**Supplementary Note: Sequential edits to a minibinder against a Bacteroidota gluconokinase**

The target was gluconokinase from Bacteroidota; the sequence used may be a single domain of it.

Target sequence: MIHPTIYIVMGVSASGKTTIAKKLSEQLKIKYIEADDYHSDANKEKMSNGIPLNDEDRLPWLEALHQVALEHIQDKTSAVMTCSALKEKYRKILTESIEENVQFIFLKGSYELIYDRIAYRKNHFMVASLLKSQFDTLEEPNNAIVVDVSGSIEENMNELMQQLT

Starting binder sequence: PPEFWSKDERERRIALEEARDHLREFAMFVDDPSDEIRELFREAARLIKKLMRLPPNSPEAKRLMKELYEVFEELDRAILEQMDQ

Predicted complex (target, then binder):
């Protein structure tokens, strides 16, 4: 009956990861894990000062998230977390030894769609090249549930729930 | 541009919070940034922190918002140049 599942909602910045993850957590009545809470104090300091992280900085964070996932699976409880997880090597760290218990949910939108959504807002700040850099970095997952984010949040959730059932 | 910013204090604060969150998210995942890009991120973060502490309609806030847009434009240029190398 109970097969613990860790749902990892991934995608580029502004793809809707947090909104979808929180709604999924509510729909399934499972815990929402705030991934940023698991950064080291050093990483939090860098982020608060706008200093980019490198892979050496990210590794302990990814390992901490992996440990949280392991603990949930051991306790037979499901959870939802967000993580951009743009590269396969990050996804492999998150799923080490628990691949059968992890379901990636990839929020897929074109660069133009996501850029237009951000640029439409009055009083926005947008660095287009940073978004383009994320799309350049993205290695699309092979075994994720893919949600086309061109629709409303409600439409995206309906699509996701259909694929989960 | 700064002249497009809402006169509504709440809307300006929401926009600054979004800028802070977007900058933080992008900084977590930018790959192999040059020293110039690192410095521009630091400058943007510093400006956002100052702006969050100021009344949104104050003359100093308007000046810093202009400066922040300029930093974002320089970030855009620097990142595109790095991607072309």
């Amino acid at each position: 009956m109970i097969h613990p599942t860790i749902y990892i909602v991934m995608g580029v910045s502004a793809s809707g990861k947090t909104t979808i993850a929180k709604k999924l957590s509510e729909q399934l009545k499972i815990k929402y894990i705030e991934a940023d809470d698991y950064h080291s104090d050093a990483n939090k300091e860098k982020m608060s000062n706008g200093i980019p992280l490198n892979d050496e900085d990210r590794l302990p964070w990814l390992e901490a998230l992996h440990q949280v996932a392991l603990e949930h699976i051991q306790d037979k409880t499901s959870a939802v977390m967000t993580c951009s997880a743009l590269k396969e090597k990050y996804r492999k760290i998150l799923t080490e030894s628990i691949e059968e218990n992890v379901q990636f949910i990839f929020l897929k939108g074109s660069y133009e769609l996501i850029y237009d959504r951000i640029a439409y807002r009055k009083n926005h700040f947008m660095v287009a090249s940073l978004l383009k850099s994320q799309f350049d970095t993205l290695e699309e997952p092979n075994n994720a549930i893919v949600v086309d984010v061109s629709g409303s949040i409600e439409e995206n959730m309906n699509e996701l729930m259909q694929q989960l059932t | 541009p700064p002249e497009f910013w809402s006169k509504d204090e709440r809307e300006r604060r929401i926009a600054l919070e979004e800028a802070r969150d977007h900058l933080r998210e992008f900084a977590m995942f930018v790959d192999d940034p040059s020293d110039e890009i690192r410095e521009l991120f630091r400058e943007a973060a510093r400006l956002i922190k100052k702006l969050m502490r100021l009344p949104p309609n104050s003359p100093e806030a308007k000046r810093l918002m202009k400066e922040l847009y300029e930093v974002f434009e320089e970030l855009d240029r620097a990142i595109l140049e790095q991607m072309d190398q």

No binding experiment was carried out: the structures and the effects on binding described here all come from computational models.

1. Round 1 tested R24E, in helix 1 of the binder, against the starting design. The edit was predicted to render the binder neither more nor less potent at binding the target, so R24 was kept. R24 had packed against target M47, and E24 did the same. Reversing the charge probably mattered little because the modelled contact was with an uncharged side chain. Binder W5 lost its contacts with target N123 and F125, with no visible penalty.

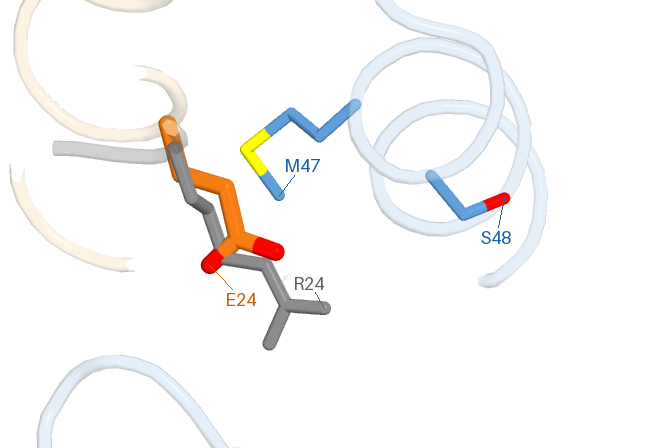
Close-up of R24E, with the old side chain in gray, the new one in orange and target residues M47 and S48 in blue. Throughout, dashed lines are the polar contacts of just the one model drawn; some don't hold up in repeat predictions, and the text doesn't count them.

2. Round 2 tested E11L, near the start of helix 1. Predicted consequence of E11L: preserved binding. The edit was not carried forward. Neither E11 nor L11 held a steady contact with the target, which fits the flat result. Elsewhere, R24 gained a contact with target D36 and A27 one with M47, while W5 and the backbone of S6 both let go of N123.

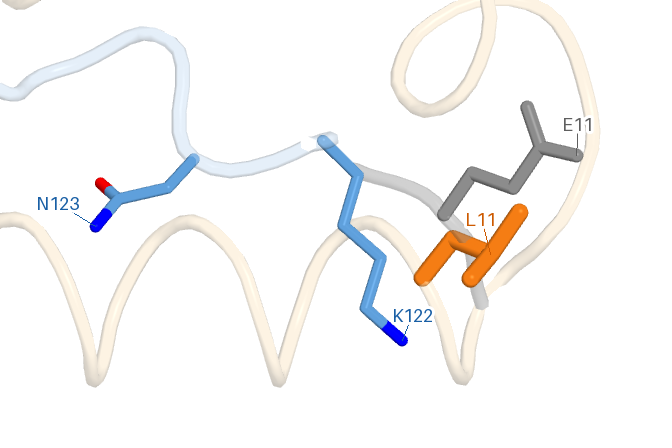
Close-up of E11L beside target residues K122 and N123.

3. Round 3 combined N57T, in the loop before helix 3, with L68A, in helix 3. The predicted effect of the pair on binding, judged against the running best, was neutral, and neither edit was kept. Residue 57 touched nothing on the target before or after. L68 had packed on target F125, and the smaller A68 still did. Binder I48 also gained contact with F125, which may have offset some of the lost bulk.

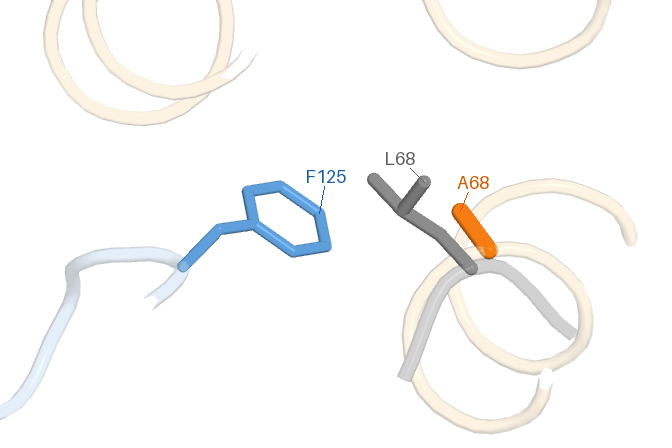
Close-up of L68A beside target residue F125.

4. Round 4 returned to position 11 with E11D. It yielded a binder that, compared to the running best, was predicted to grip the target just as firmly; E11 stayed. The shorter acid made only a faint contact with target N123, where E11 had made no steady one. With leucine and aspartate both neutral here, the position appeared to lie at the margin of the interface.

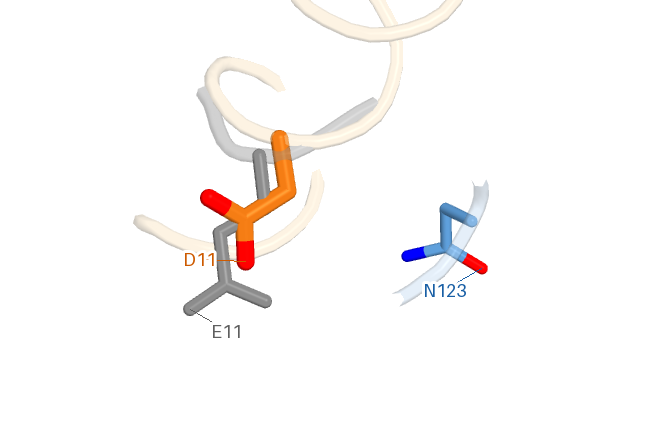
Close-up of E11D beside target residue N123.

5. Round 5 tested F29T, in the last part of helix 1. The edit was predicted to render the binder more potent at binding the target, and T29 became part of the running best. F29 had packed against target R58, W61 and S84. T29 gave up those contacts and instead packed on Q134 and hydrogen-bonded to it. A small polar side chain probably suited this polar neighbor better than a large aromatic ring. Binder H22 also gained contact with V127, and Y69 with N123.

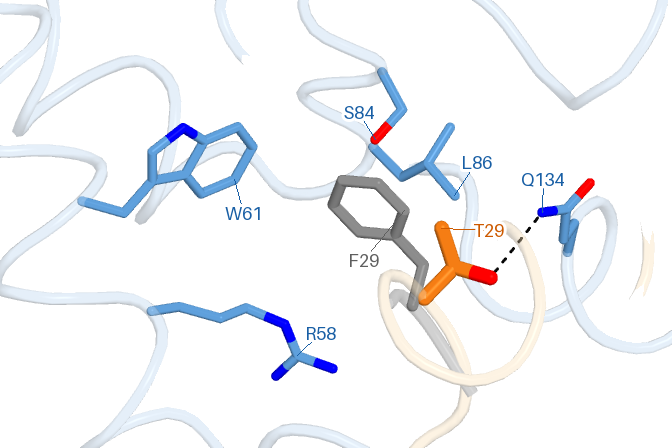
Close-up of F29T beside target residues R58, W61, S84, L86 and Q134.

6. Round 6 tested D76E, in helix 3. Predicted consequence of D76E: weakened binding. D76 was retained. It had packed on target M126 and formed several hydrogen bonds with S129, through both its side chain and its backbone. E76 kept only packing against S129. The charge was unchanged, so the extra length of glutamate was the likely problem. The D31 salt bridge with R58 and the Y69 contacts with N123 also disappeared, and may have contributed.

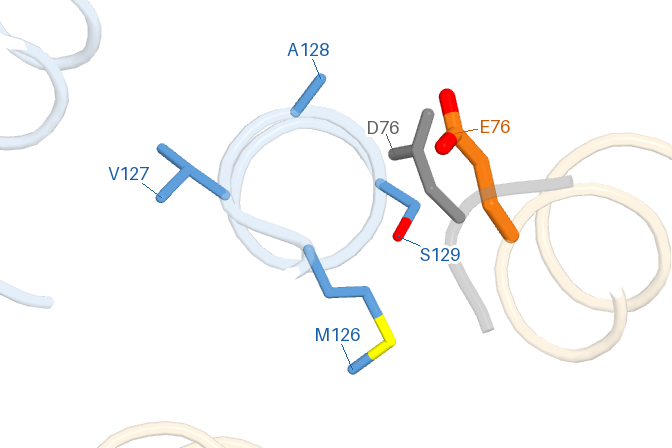
Close-up of D76E beside target residues M126, V127, A128 and S129.

7. Round 7 tested H22L, in the middle of helix 1. The predicted effect of H22L on binding, judged against the running best, was neutral, and H22 stayed. H22 had packed on target V127, whereas L22 only grazed F125. The salt bridge between binder E18 and target R121 was lost, while E25 gained a hydrogen bond to S13. These changes may have balanced out, though the contacts do not settle the matter.

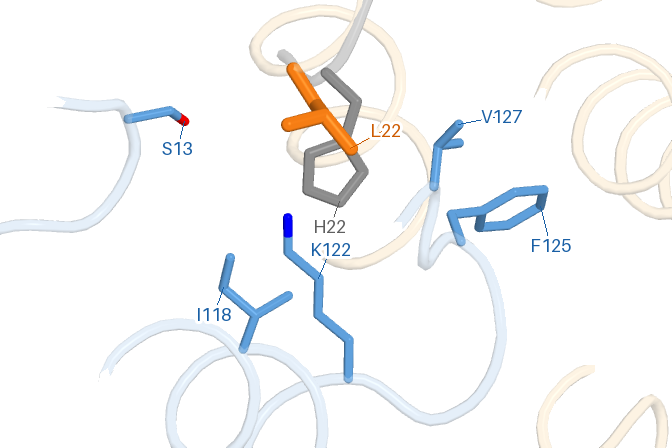
Close-up of H22L beside target residues S13, I118, K122, F125 and V127.

8. Round 8 tested K49T, in helix 2. It yielded a binder that, compared to the running best, was predicted to grip the target less firmly, so K49 was kept. K49 had hydrogen-bonded to target N49. T49 made no steady contact, probably because its side chain was too short to reach. Y69 also lost its packing on N123.

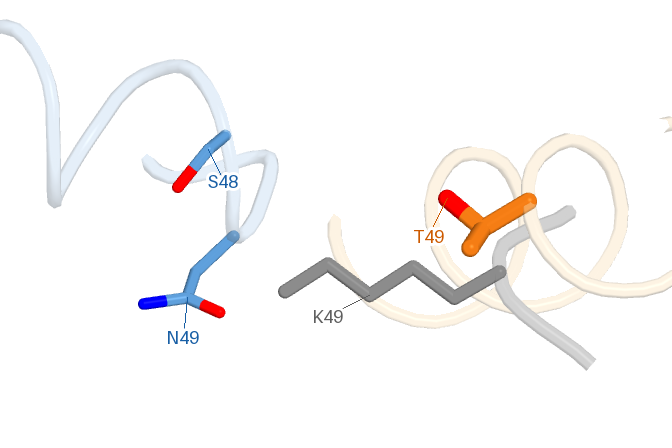
Close-up of K49T beside target residues S48 and N49.

9. Round 9 paired F26K, in helix 1, with K49S, in helix 2. Together they were predicted to render the binder far less potent at binding the target, and both were dropped. F26 had packed on target P52 and L130, and K49 had hydrogen-bonded to N49. The model could not place the edited binder reliably, so its new contacts cannot be read. A charged lysine in place of a ring on a greasy surface is a plausible cause, but the round does not separate the two edits.

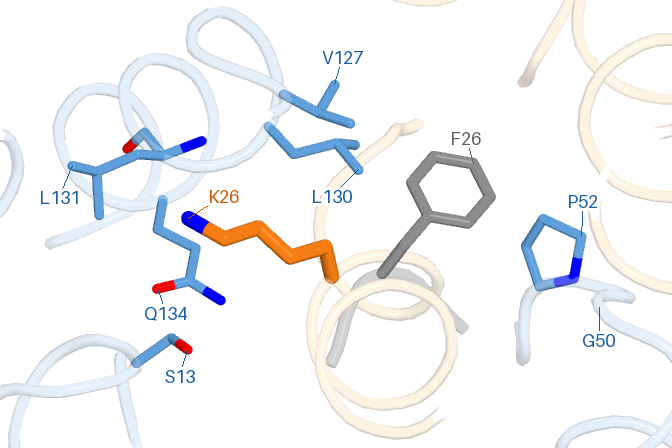
Close-up of F26K beside target residues S13, G50, P52, V127, L130, L131 and Q134.

10. Round 10 tested K49E. Predicted consequence of K49E: weakened binding. K49 remained. As with threonine, the hydrogen bond to target N49 vanished and no steady contact replaced it; losing that bond is the likeliest common cause. New contacts elsewhere, including a hydrogen bond from E25 to S13, did not make up for it in the prediction.

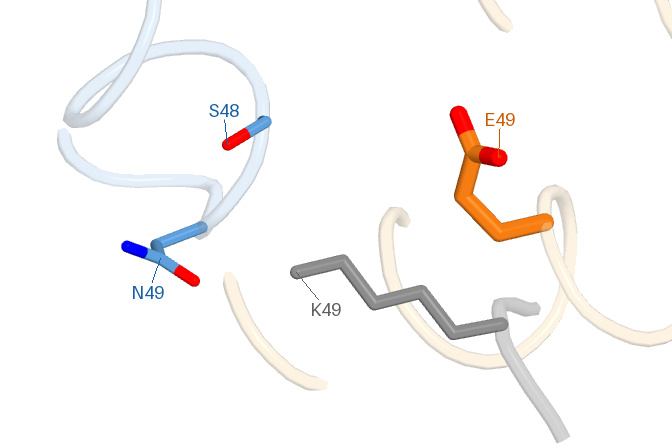
Close-up of K49E beside target residues S48 and N49.

11. Round 11 tested P33L, in the loop between helices 1 and 2. The predicted effect of P33L on binding, judged against the running best, was a reduction, and P33 was retained. Proline and leucine both packed on target P52, so the local contact does not explain the drop. H22 lost its contact with V127, but A15 gained one with F125 and E25 a hydrogen bond to S13.

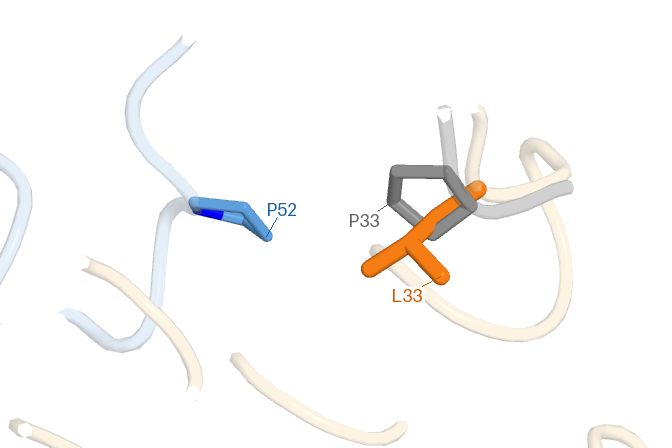
Close-up of P33L beside target residue P52.

12. Round 12 tested R42L, in helix 2. It yielded a binder that, compared to the running best, was predicted to grip the target less firmly, and R42 stayed. R42 had packed on target I51, which L42 scarcely reached, perhaps because leucine is shorter. The hydrogen bond between T29 and Q134 was also lost.

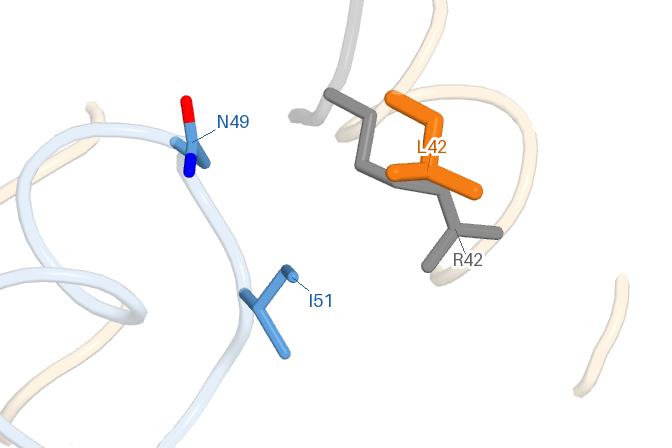
Close-up of R42L beside target residues N49 and I51.

13. Round 13 combined M28A, in helix 1, with F72Y, in helix 3. The pair was predicted to render the binder more potent at binding the target, and both edits joined the running best. M28 had packed on target D36 and M47; A28 kept M47 and the backbone hydrogen bond to R58. Y72 held F72's contacts with F125 and V127 and added M126. E25 gained a hydrogen bond to S13. Since the edits were never tested apart, the gain cannot be assigned to either.

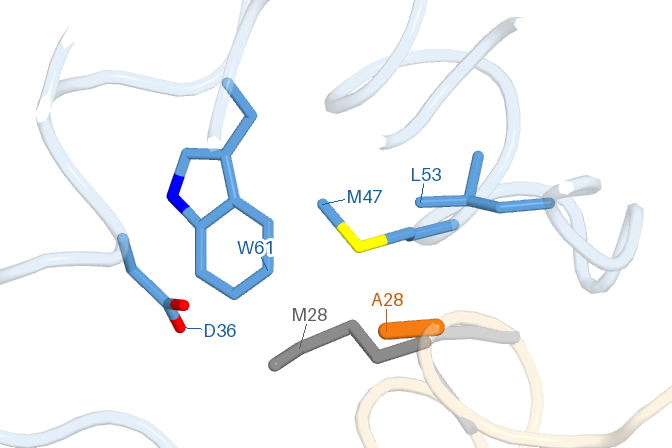
Close-up of M28A beside target residues D36, M47, L53 and W61.

14. Round 14 tested A45V, in helix 2. Predicted consequence of A45V: preserved binding. A45 was kept. A45 had packed on target N49, and the slightly larger V45 touched G50 as well. That extra contact was evidently too small to register in the prediction.

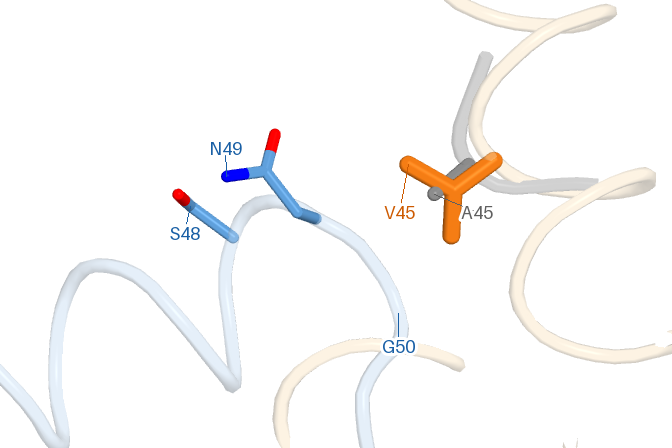
Close-up of A45V beside target residues S48, N49 and G50.

15. Round 15 tested L80Q, in helix 3. The predicted effect of L80Q on binding, judged against the running best, was neutral, and L80 stayed. L80 had packed on target S129, while Q80 made only faint contact with S129 and K132. With polar neighbors on the target, a greasy side chain probably had little advantage here.

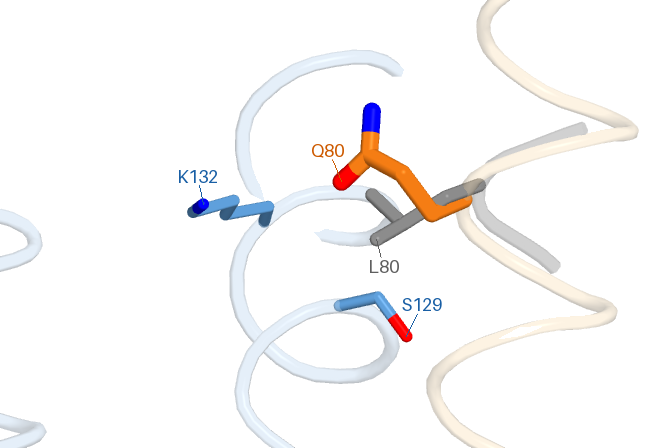
Close-up of L80Q beside target residues S129 and K132.

16. Round 16 tested E25Q, in helix 1. It yielded a binder that, compared to the running best, was predicted to grip the target less firmly, so E25 was retained. E25 had hydrogen-bonded to target S13, packed on it and formed a salt bridge with K17. Q25 kept only the hydrogen bond. The likely reason is the loss of negative charge opposite a lysine.

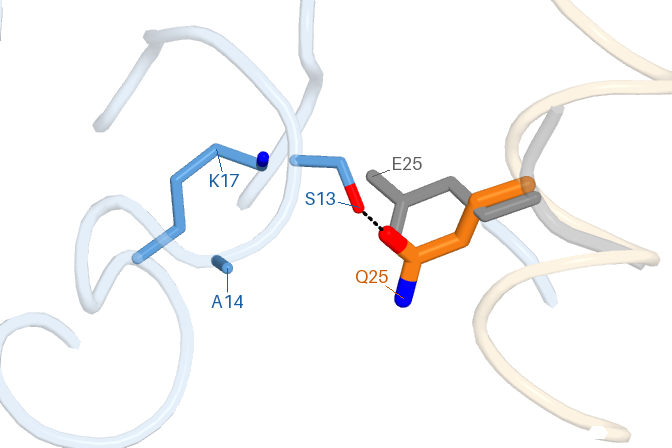
Close-up of E25Q beside target residues S13, A14 and K17.

17. Round 17 tested F41L, in helix 2. The edit was predicted to render the binder far more potent at binding the target, and L41 entered the running best. F41 had packed on target G50, P52 and L130; L41 touched only G50. The modelled pose shifted, with H22 regaining V127 and E25 gaining L130 and a hydrogen bond to Q134. The smaller side chain may have allowed this resettling, since the local contacts alone would not predict a gain.

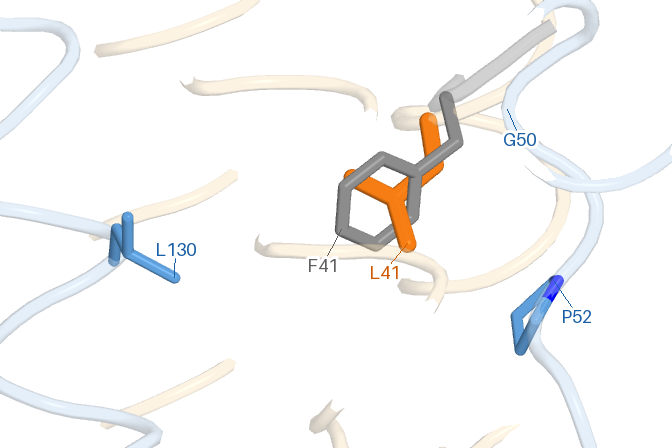
Close-up of F41L beside target residues G50, P52 and L130.

The best design overall was therefore the starting binder with M28A, F29T, F41L and F72Y, predicted to bind far better than the start.

Final binder sequence: PPEFWSKDERERRIALEEARDHLREFAATVDDPSDEIRELLREAARLIKKLMRLPPNSPEAKRLMKELYEVYEELDRAILEQMDQ

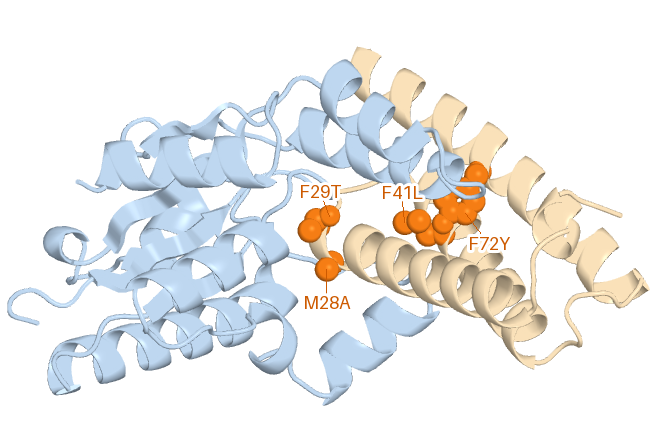
The whole final complex, with the target in pale blue, the binder in pale orange and the side chains that differ from the start as orange spheres.

For this target, the predictions favor a binder that covers the greasy strip around F125, M126, V127 and L130 while meeting the polar groups beside it. In helix 1, position 25 wants a negative charge near K17 and S13, and position 29 favored a small polar threonine near Q134 over phenylalanine. F26 is best left aromatic, though its one replacement was tested alongside a change at K49. In helix 2, K49 should stay: threonine and glutamate each weakened predicted binding, as did serine in the pair with F26K. R42 is also worth keeping, and position 41 favored leucine over the bulkier phenylalanine. In helix 3, D76 suits S129, and lengthening it to glutamate was unfavorable. Alanine at 28 and tyrosine at 72 are supported only as a pair. P33 is better kept, for reasons the contacts do not show. Positions 11, 22, 24, 45 and 80 tolerated the changes tried, as did 57 and 68 together, so they offer room for other needs. The main things to avoid are losing charge at 25, losing the lysine at 49 and assuming that more bulk means a better fit.